The target is a bacterial arsenate reductase.

Target sequence: MAATLYGFRSCDMVRNAIKWLDANGVAYTFFDYRKDALDPAVVDDWFARADWELVFNRNSTTFKELPEQQKVGIDAQRAKQMMLAETNLIKRPVLDTGDQLLLGFKAANWATALGK

Starting nanobody, numbered sequentially along the chain: QVQLQESGGGLVQPGGSLRLSCAASGFTFIDHYMYWVRQAPEKGLEWVSTITKGEGITYYKDSVKGRFTVSRDNAKNTLYLQMNSLKPEDAAQYYCAKLDYYGGIFSINSLSRGQGTQVTVSS

This is the structural model for those sequences.
């Protein structure tokens, strides 16, 4: 199956990932989750494979500016709801190759994972 | 040293039940996602089920949903898989596994696994 790259094109890390994938001949489909809503089942699949805390972007300004009462007691279900409502709370980019899930772009790590 | 030791496999007829156990040591069990994966002859590793850290939210491959139940006993550092209504296509070596996260890459092939326990389903 072809890989799917999730993110939005105005993000520098997403643009760098696209440039790297193209330069290395990796086939992928781009899914812009600012243009089309993520299927909740896709988030369930990510959380089944990776610790949800690694997919949930607590480092974003969007998260840091939330009221304190919304930041306490977050579990996987709550994080999913928050990510679907606010895409800035999603780690970016995400590359799903079918048998691997790559969170965040780092050229050296992606080269190793994808055999490039 | 991480150790995962699976048990409870065996031979059952279609429609039968088995309960797999996995004794875990060498890491803080309650803080880790735990996985069941399986491998049939001449096939790759296949994800079966996940239970998240703590009291655990459970996830299942569609083909086993409603038939298999993953659970954990954090006091005993033990992972379980209750398998009901077993089908011939469920026959495989079953592995208990934990994720070793490195560099933002998550792969079924990089999970730390035990030696496995064989499940055989035949009439």
């Amino acid at each position: 199956m072809a890989a799917t790259l999730y993110g939005f094109r105005s993000c520098d890390m997403v643009r760098n990932a696209i440039k790297w994938l193209d330069a290395n001949g990796v086939a992928y489909t781009f899914f812009d989750y600012r243009k089309d809503a993520l299927d909740p089942a896709v988030v369930d699949d990510w959380f089944a494979r990776a610790d949800w805390e690694l997919v949930f972007n607590r480092n974003s300004t969007t998260f840091k500016e939330l009221p304190e009462q919304q930041k306490v007691g977050i579990d996987a279900q709550r994080a999913k709801q928050m990510m679907l409502a606010e895409t800035n709370l999603i780690k970016r980019p995400v590359l799903d190759t079918g048998d691997q899930l790559l969170l965040g772009f780092k050229a050296a790590n992606w080269a190793t994972a994808l055999g490039k | 040293q991480v150790q995962l030791q699976e048990s409870g496999g065996g031979l059952v007829q279609p429609g039968g039940s088995l309960r797999l156990s996995c004794a875990a040591s060498g890491f803080t069990f309650i803080d880790h996602y735990m996985y069941w994966v399986r491998q049939a002859p001449e096939k790759g590793l296949e994800w079966v089920s996940t239970i998240t850290k703590g009291e655990g939210i459970t996830y299942y491959k569609d083909s086993v949903k409603g038939r298999f139940t993953v659970s954990r006993d954090n006091a005993k550092n033990t992972l379980y898989l209750q398998m009901n209504s077993l089908k011939p296509e469920d026959a495989a070596q079953y592995y208990c596994a934990k994720l070793d996260y490195y560099g933002g890459i998550f792969s079924i092939n990089s999970l730390s696994r035990g030696q496995g326990t064989q499940v055989t389903v035949s009439s």

Every structure and binding effect here is predicted by computation, and none is measured in an experiment.

## Leucine at position 50

What happens when the binder changes T to L at position 50, in CDR2? The design is a much poorer predicted binder than its parent, the starting nanobody. T50 rests against the target's A48 and hydrogen bonds to its backbone, while the leucine version cannot be placed reliably. Leucine is larger and has no hydroxyl, so crowding and a lost bond are both plausible causes.

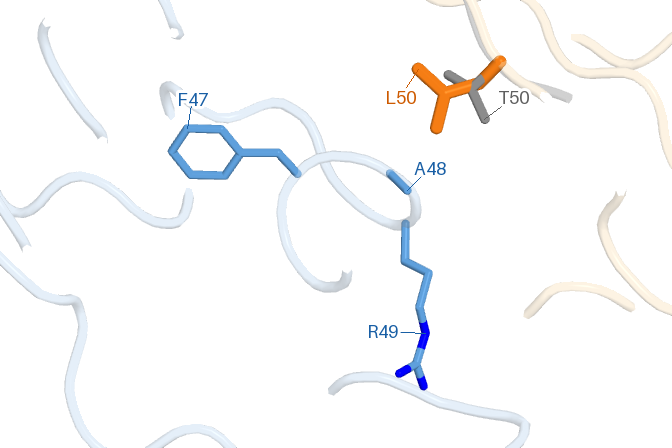
T to L at position 50, with the old side chain gray, the new one orange, and target residues F47, A48 and R49 blue. In every panel, a dashed line is a polar contact in that particular model; only those that persist from model to model count as bonds in the text.

## Positions 50, 53 and 104

How about T to I at position 50, K to H at position 53 and G to V at position 104? This is a far poorer predicted binder, with no dependable binding geometry. In the parent, K53 forms salt bridges with target D51 and E53, which a mostly neutral histidine is unlikely to sustain. The design also removes the T50 hydroxyl and adds bulk where binder G104 pairs backbones with target L103, so any substitution could be responsible.

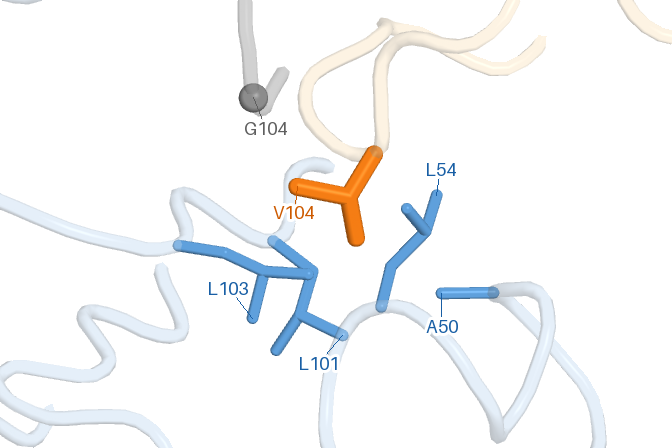
G to V at position 104, overlaid on the parent's pose near target A50, L54, L101 and L103.

## Three aromatic positions

What follows from Y to E at position 33, Y to D at position 59 and F to G at position 106? The result is a much poorer predicted binder whose placement is uncertain. Each CDR loses a ring: Y33 lay against target A50 and D51, Y59 against F47 and A48, and F106 against A50, L54 and L103. Two acids and a glycine probably cannot cover this largely nonpolar surface.

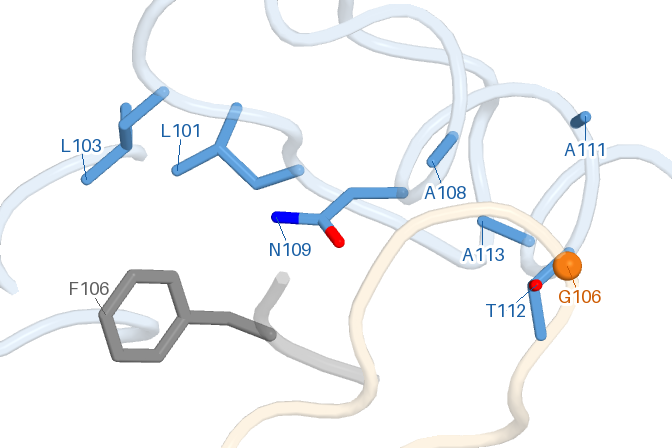
F to G at position 106, overlaid on the parent's pose with target L101, L103, N109 and A113.

## Serine at position 103

Does G to S at position 103, in CDR3, make a difference? It gives about as good a predicted binder as the parent, which is kept. The glycine's backbone hydrogen bond to target N109 fades to a glancing contact, and binder F106 trades target L54 and L103 for R49, with little net effect.

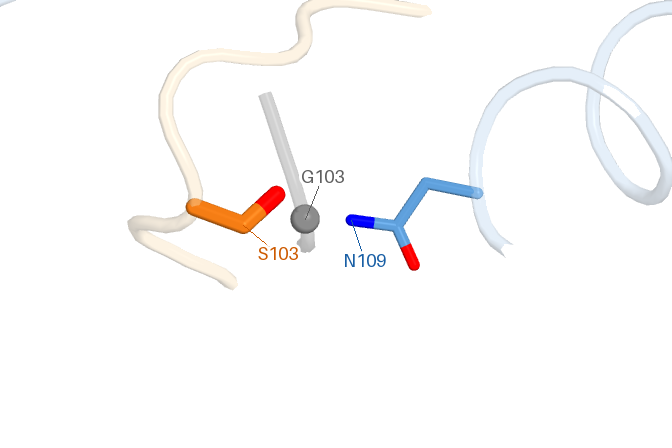
G to S at position 103 beside target N109.

## Leucine at position 59

What does Y to L at position 59 do in CDR2? On its own, it makes a far poorer predicted binder. The tyrosine lies against target F47 and A48, and with leucine no clear complex emerges. Being hydrophobic seems insufficient here, perhaps because the patch needs a ring's reach and flat face.

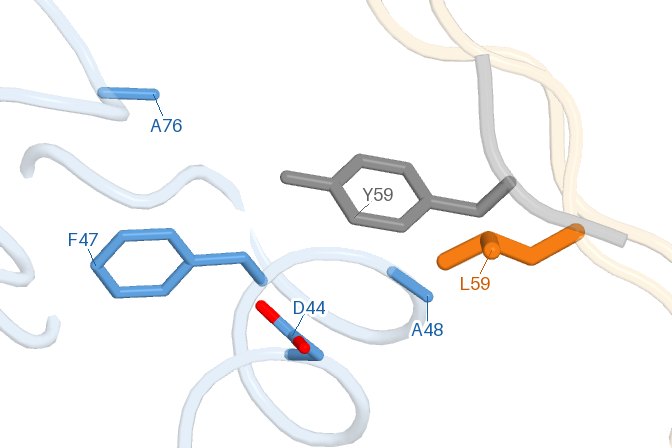
Y to L at position 59 near target D44, F47, A48 and A76.

## Tyrosine at position 106

And F to Y at position 106, in CDR3? The design is a poorer predicted binder, and its position on the target is unresolved. F106 sits among target A50, L54 and L103 while its backbone bonds to that of L101. The added hydroxyl may be costly to bury among those nonpolar side chains.

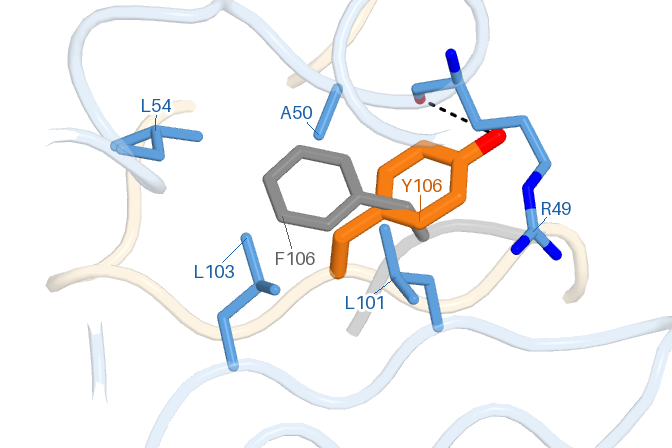
F to Y at position 106 with target A50, L54, L101 and L103.

## Positions 33 and 106

How do Y to I at position 33 and F to L at position 106 fare together? They yield a much poorer predicted binder with no reliable pose. Isoleucine cannot supply the hydrogen bond from Y33 to the backbone of target W52, and leucine may fill the F106 site less fully. The two effects cannot be separated.

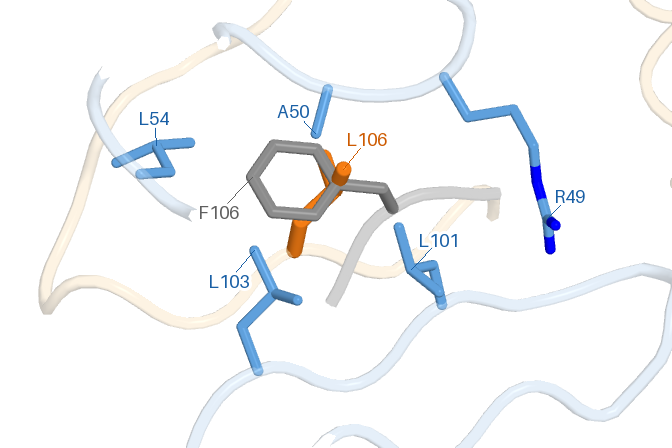
F to L at position 106 among target A50, L54, L101 and L103.

## Positions 59, 105 and 106

What about Y to W at position 59, I to S at position 105 and F to K at position 106? A far poorer predicted binder results, without a trustworthy placement. The parent's I105 touches target L102, N109 and A113, and F106 occupies a nonpolar patch. A small polar residue and a charge probably suit these sites badly, though the larger ring at 59 may also contribute.

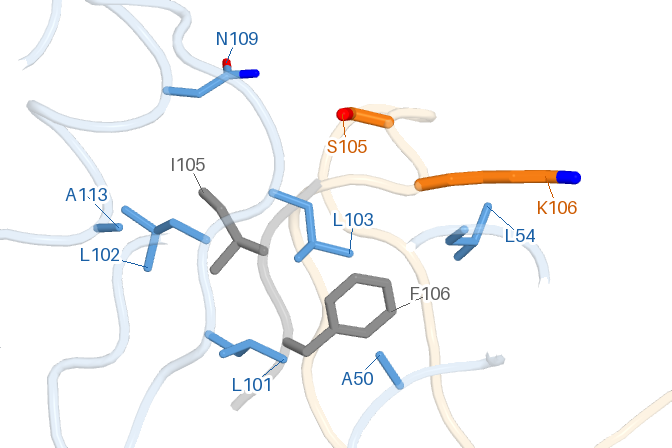
F to K at position 106 and I to S at position 105, overlaid on the parent's pose near target L54, L102, L103 and A113.

## Positions 29 and 101

What comes of F to I at position 29, in CDR1, with Y to S at position 101, in CDR3? This is a better predicted binder, and it becomes the parent. Position 29 has no steady target contact either way, and serine gives up the tyrosine's contact with target L54. Binder E55 also ends up near the like charge of target D75. These contacts do not explain the gain.

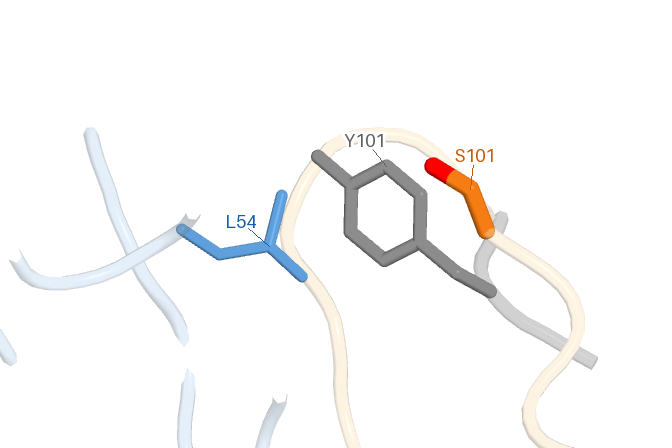
Y to S at position 101 beside target L54.

## Charges at positions 55 and 106

What if the binder takes E to K at position 55 and F to D at position 106? It becomes a much poorer predicted binder, with no well-defined complex. Lysine should relieve repulsion between CDR2 and target D75, but aspartate puts a charge where the ring met target A50. Earlier results make position 106 the likelier cause, although it is not isolated here.

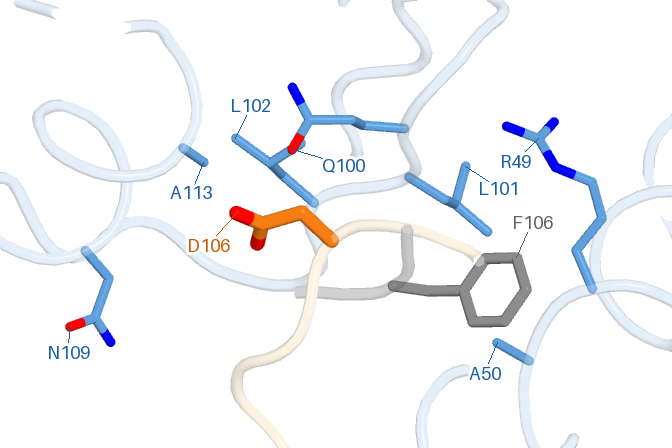
F to D at position 106, overlaid on the parent's pose near target R49, A50, L101 and L102.

## Threonine at position 57

How does I to T at position 57, in CDR2, turn out? The design is a better predicted binder and is carried forward. Both residues only graze target A76, so the contacts offer no clear reason. A smaller, more polar side chain may simply suit the edge of the interface.

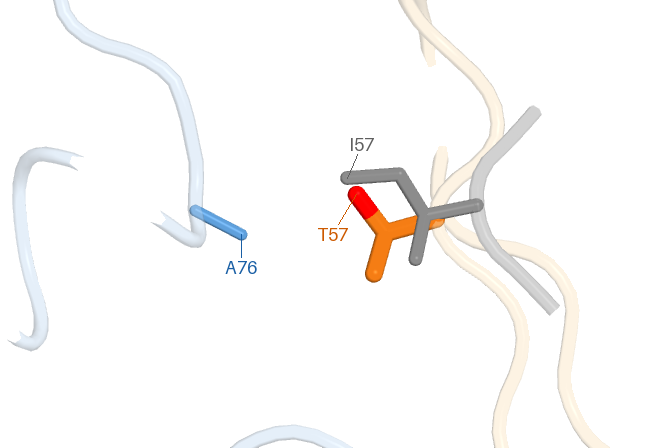
I to T at position 57 next to target A76.

## Glutamine at position 106

What is the effect of F to Q at position 106? It produces a far poorer predicted binder that cannot be positioned with confidence. In this parent, the only steady contact of F106 is a backbone hydrogen bond with target L101. Glutamine could make that bond too, which suggests the ring helps hold the loop in place.

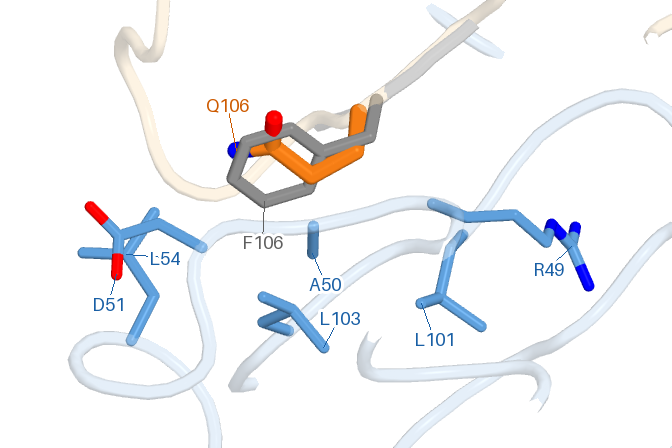
F to Q at position 106 with target A50, L54, L101 and L103.

## Positions 104, 105 and 108

What happens when CDR3 takes G to D at position 104, I to Y at position 105 and I to L at position 108? Together they make a better predicted binder, which is the new parent.

The nanobody shifts on the target. The backbone at binder position 104 now bonds to target K91 instead of L103. Where I105 touched target N109 and A113, Y105 lies along the target loop of G104, F105 and K106. Position 108 goes from brushing target D99 to resting against Q100, with a backbone hydrogen bond to it.

Elsewhere, binder W47 gains target R49 and binder L99 gains target L54, while binder Y33 loses its backbone partners, target F47 and A50. This design alone cannot say which substitution deserves credit.

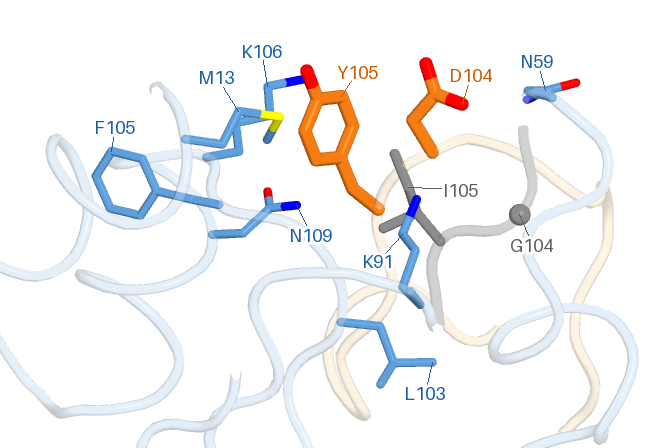
I to Y at position 105 and G to D at position 104 near target K91, L103, F105 and K106, with the old binder overlaid on the new pose.

## Positions 106 and 109

Where do F to I at position 106 and N to S at position 109 lead? They lead to a much poorer predicted binder. I106 keeps target L54 and L103 but loses A50, and S109 loses the asparagine's contact with target T112. Binder Y105 also slips off target G104 and F105, and D104 loses its bond to target K91, so the smaller side chains may unsettle much of CDR3.

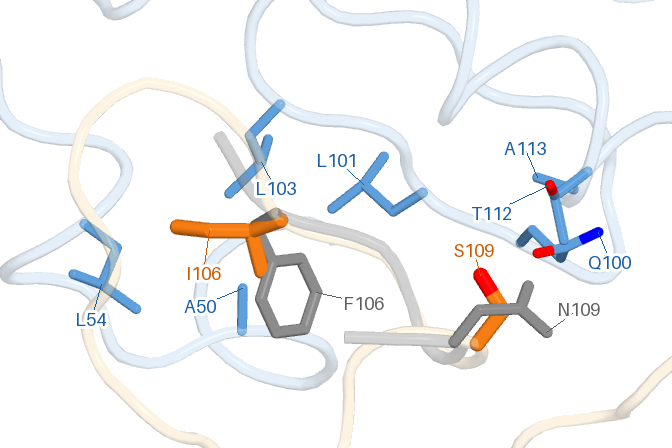
F to I at position 106 and N to S at position 109 with target A50, L54, L103 and T112.

## Glycine and tryptophan

How about Y to G at position 33 with F to W at position 106? This pair gives a far poorer predicted binder. Tryptophan keeps the phenylalanine's partners, but binder positions 33 and 102 stop resting against target D51, and Y105 moves from target G104 and F105 to N109 and W110. Either the missing CDR1 ring or the extra CDR3 bulk could drive this.

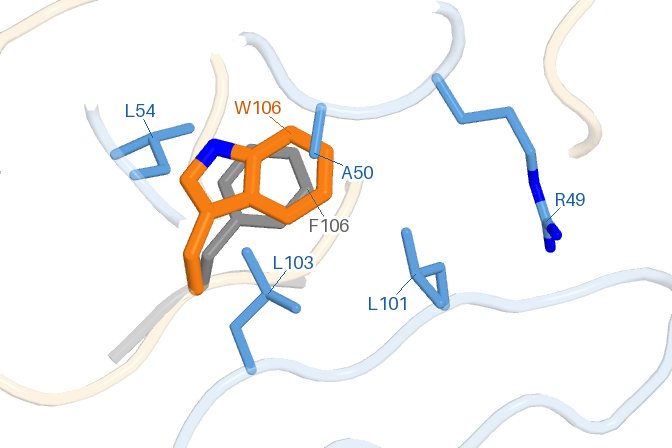
F to W at position 106 among target A50, L54 and L103.

## Positions 105 and 107

What do Y to L at position 105 and S to W at position 107 bring? The design is a much poorer predicted binder. W107 settles against target L102 and T112, whereas serine made only faint contacts. But L105 leaves the target's G104 to K106 loop and merely skims its L103 and N109. The new contacts apparently do not compensate.

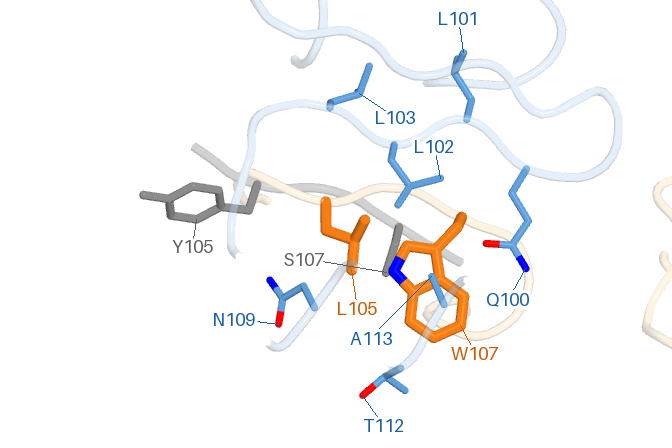
Y to L at position 105 and S to W at position 107 with target L102, L103, N109 and T112.

## Positions 59, 105 and 107

What about Y to F at position 59, Y to I at position 105 and S to A at position 107? The outcome is a far poorer predicted binder. F59 keeps target A48 and adds F47, and position 107 stays marginal. The clearest change is at 105, which leaves the target loop for helix residues N109 and A113, making it the main suspect.

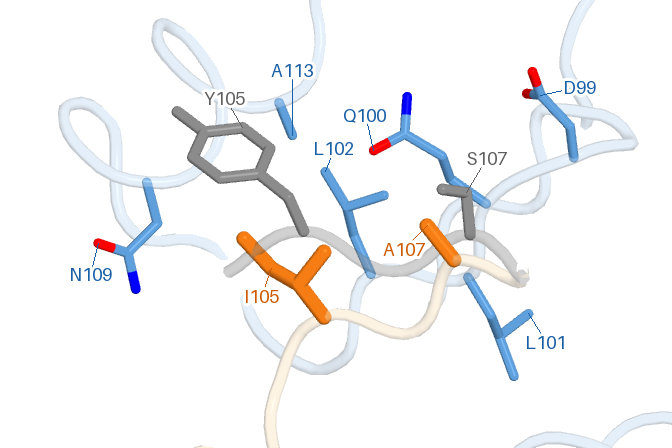
Y to I at position 105 and S to A at position 107 near target D99, Q100, N109 and A113, with the old binder overlaid on the new pose.

## Isoleucine at position 105

What does Y to I at position 105 do alone? It is enough to make a much poorer predicted binder. Isoleucine returns to target L102, N109 and A113, and the pose shifts: binder Y33 regains its earlier bonds, while W47 loses target R49 and L99 loses target L54. This isolates Y105 as important in this parent, probably because its ring against the target's G104 to K106 loop supports the newer pose.

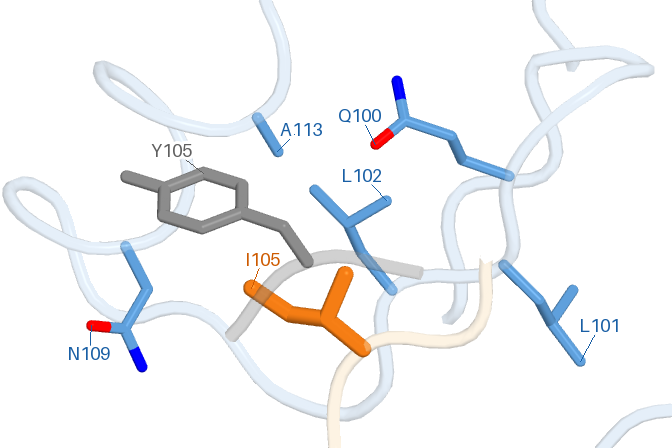
Y to I at position 105 near target L102, N109 and A113, with the old binder overlaid on the new pose.

## Positions 104 and 109

How do D to N at position 104 and N to L at position 109 fare? They make a poorer predicted binder, so the parent stays. N104 keeps the backbone bond to target K91, and L109 keeps target T112 while adding A113. The contacts do not explain the drop, though losing a negative charge near K91 could matter.

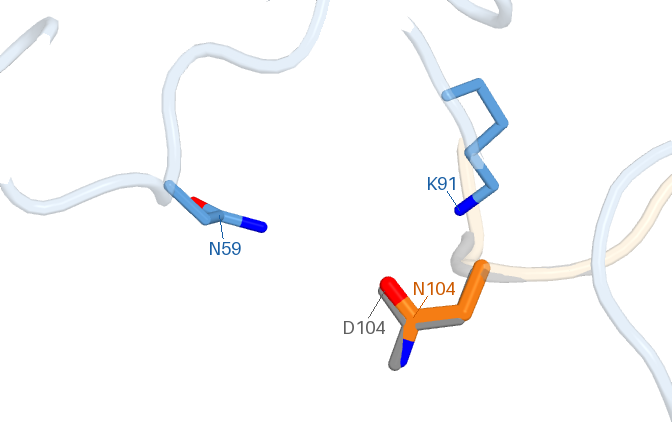
D to N at position 104 with target N59 and K91.

## What the predictions favor

The best design carries I29, T57, S101, D104, Y105 and L108. It is a far better predicted binder than the start, with a confidently modelled interface.

Its sequence: QVQLQESGGGLVQPGGSLRLSCAASGFTIIDHYMYWVRQAPEKGLEWVSTITKGEGTTYYKDSVKGRFTVSRDNAKNTLYLQMNSLKPEDAAQYYCAKLDSYGDYFSLNSLSRGQGTQVTVSS

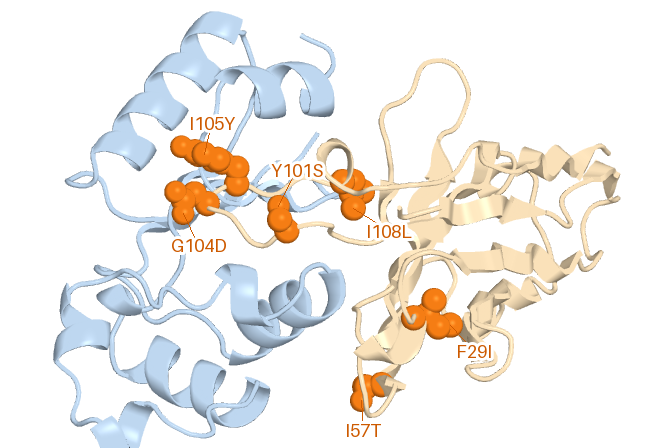
The final complex, with the target pale blue, the binder pale orange and side chains that differ from the start as orange spheres.

The predictions favor two neighboring rings in CDR3: tyrosine at 105 against the target's G104 to K106 loop, and phenylalanine at 106 against its A50, L54 and L103. Backbone hydrogen bonds from binder D104, F106 and L108 to target K91, L103 and Q100 accompany them, although the separate value of D104 and L108 is untested.

Around target A48, the predictions favor a small hydrogen bonding threonine at binder position 50 and an aromatic ring at 59. Binder Y33 against target D51 and the positive K53 opposite target E53 also look worth keeping, though they are changed only in combination.

Avoid leucine at binder positions 50 and 59, and aliphatic replacements for Y105. Be wary of changing F106 too, since every design that does so, alone or in combination, is a poorer predicted binder.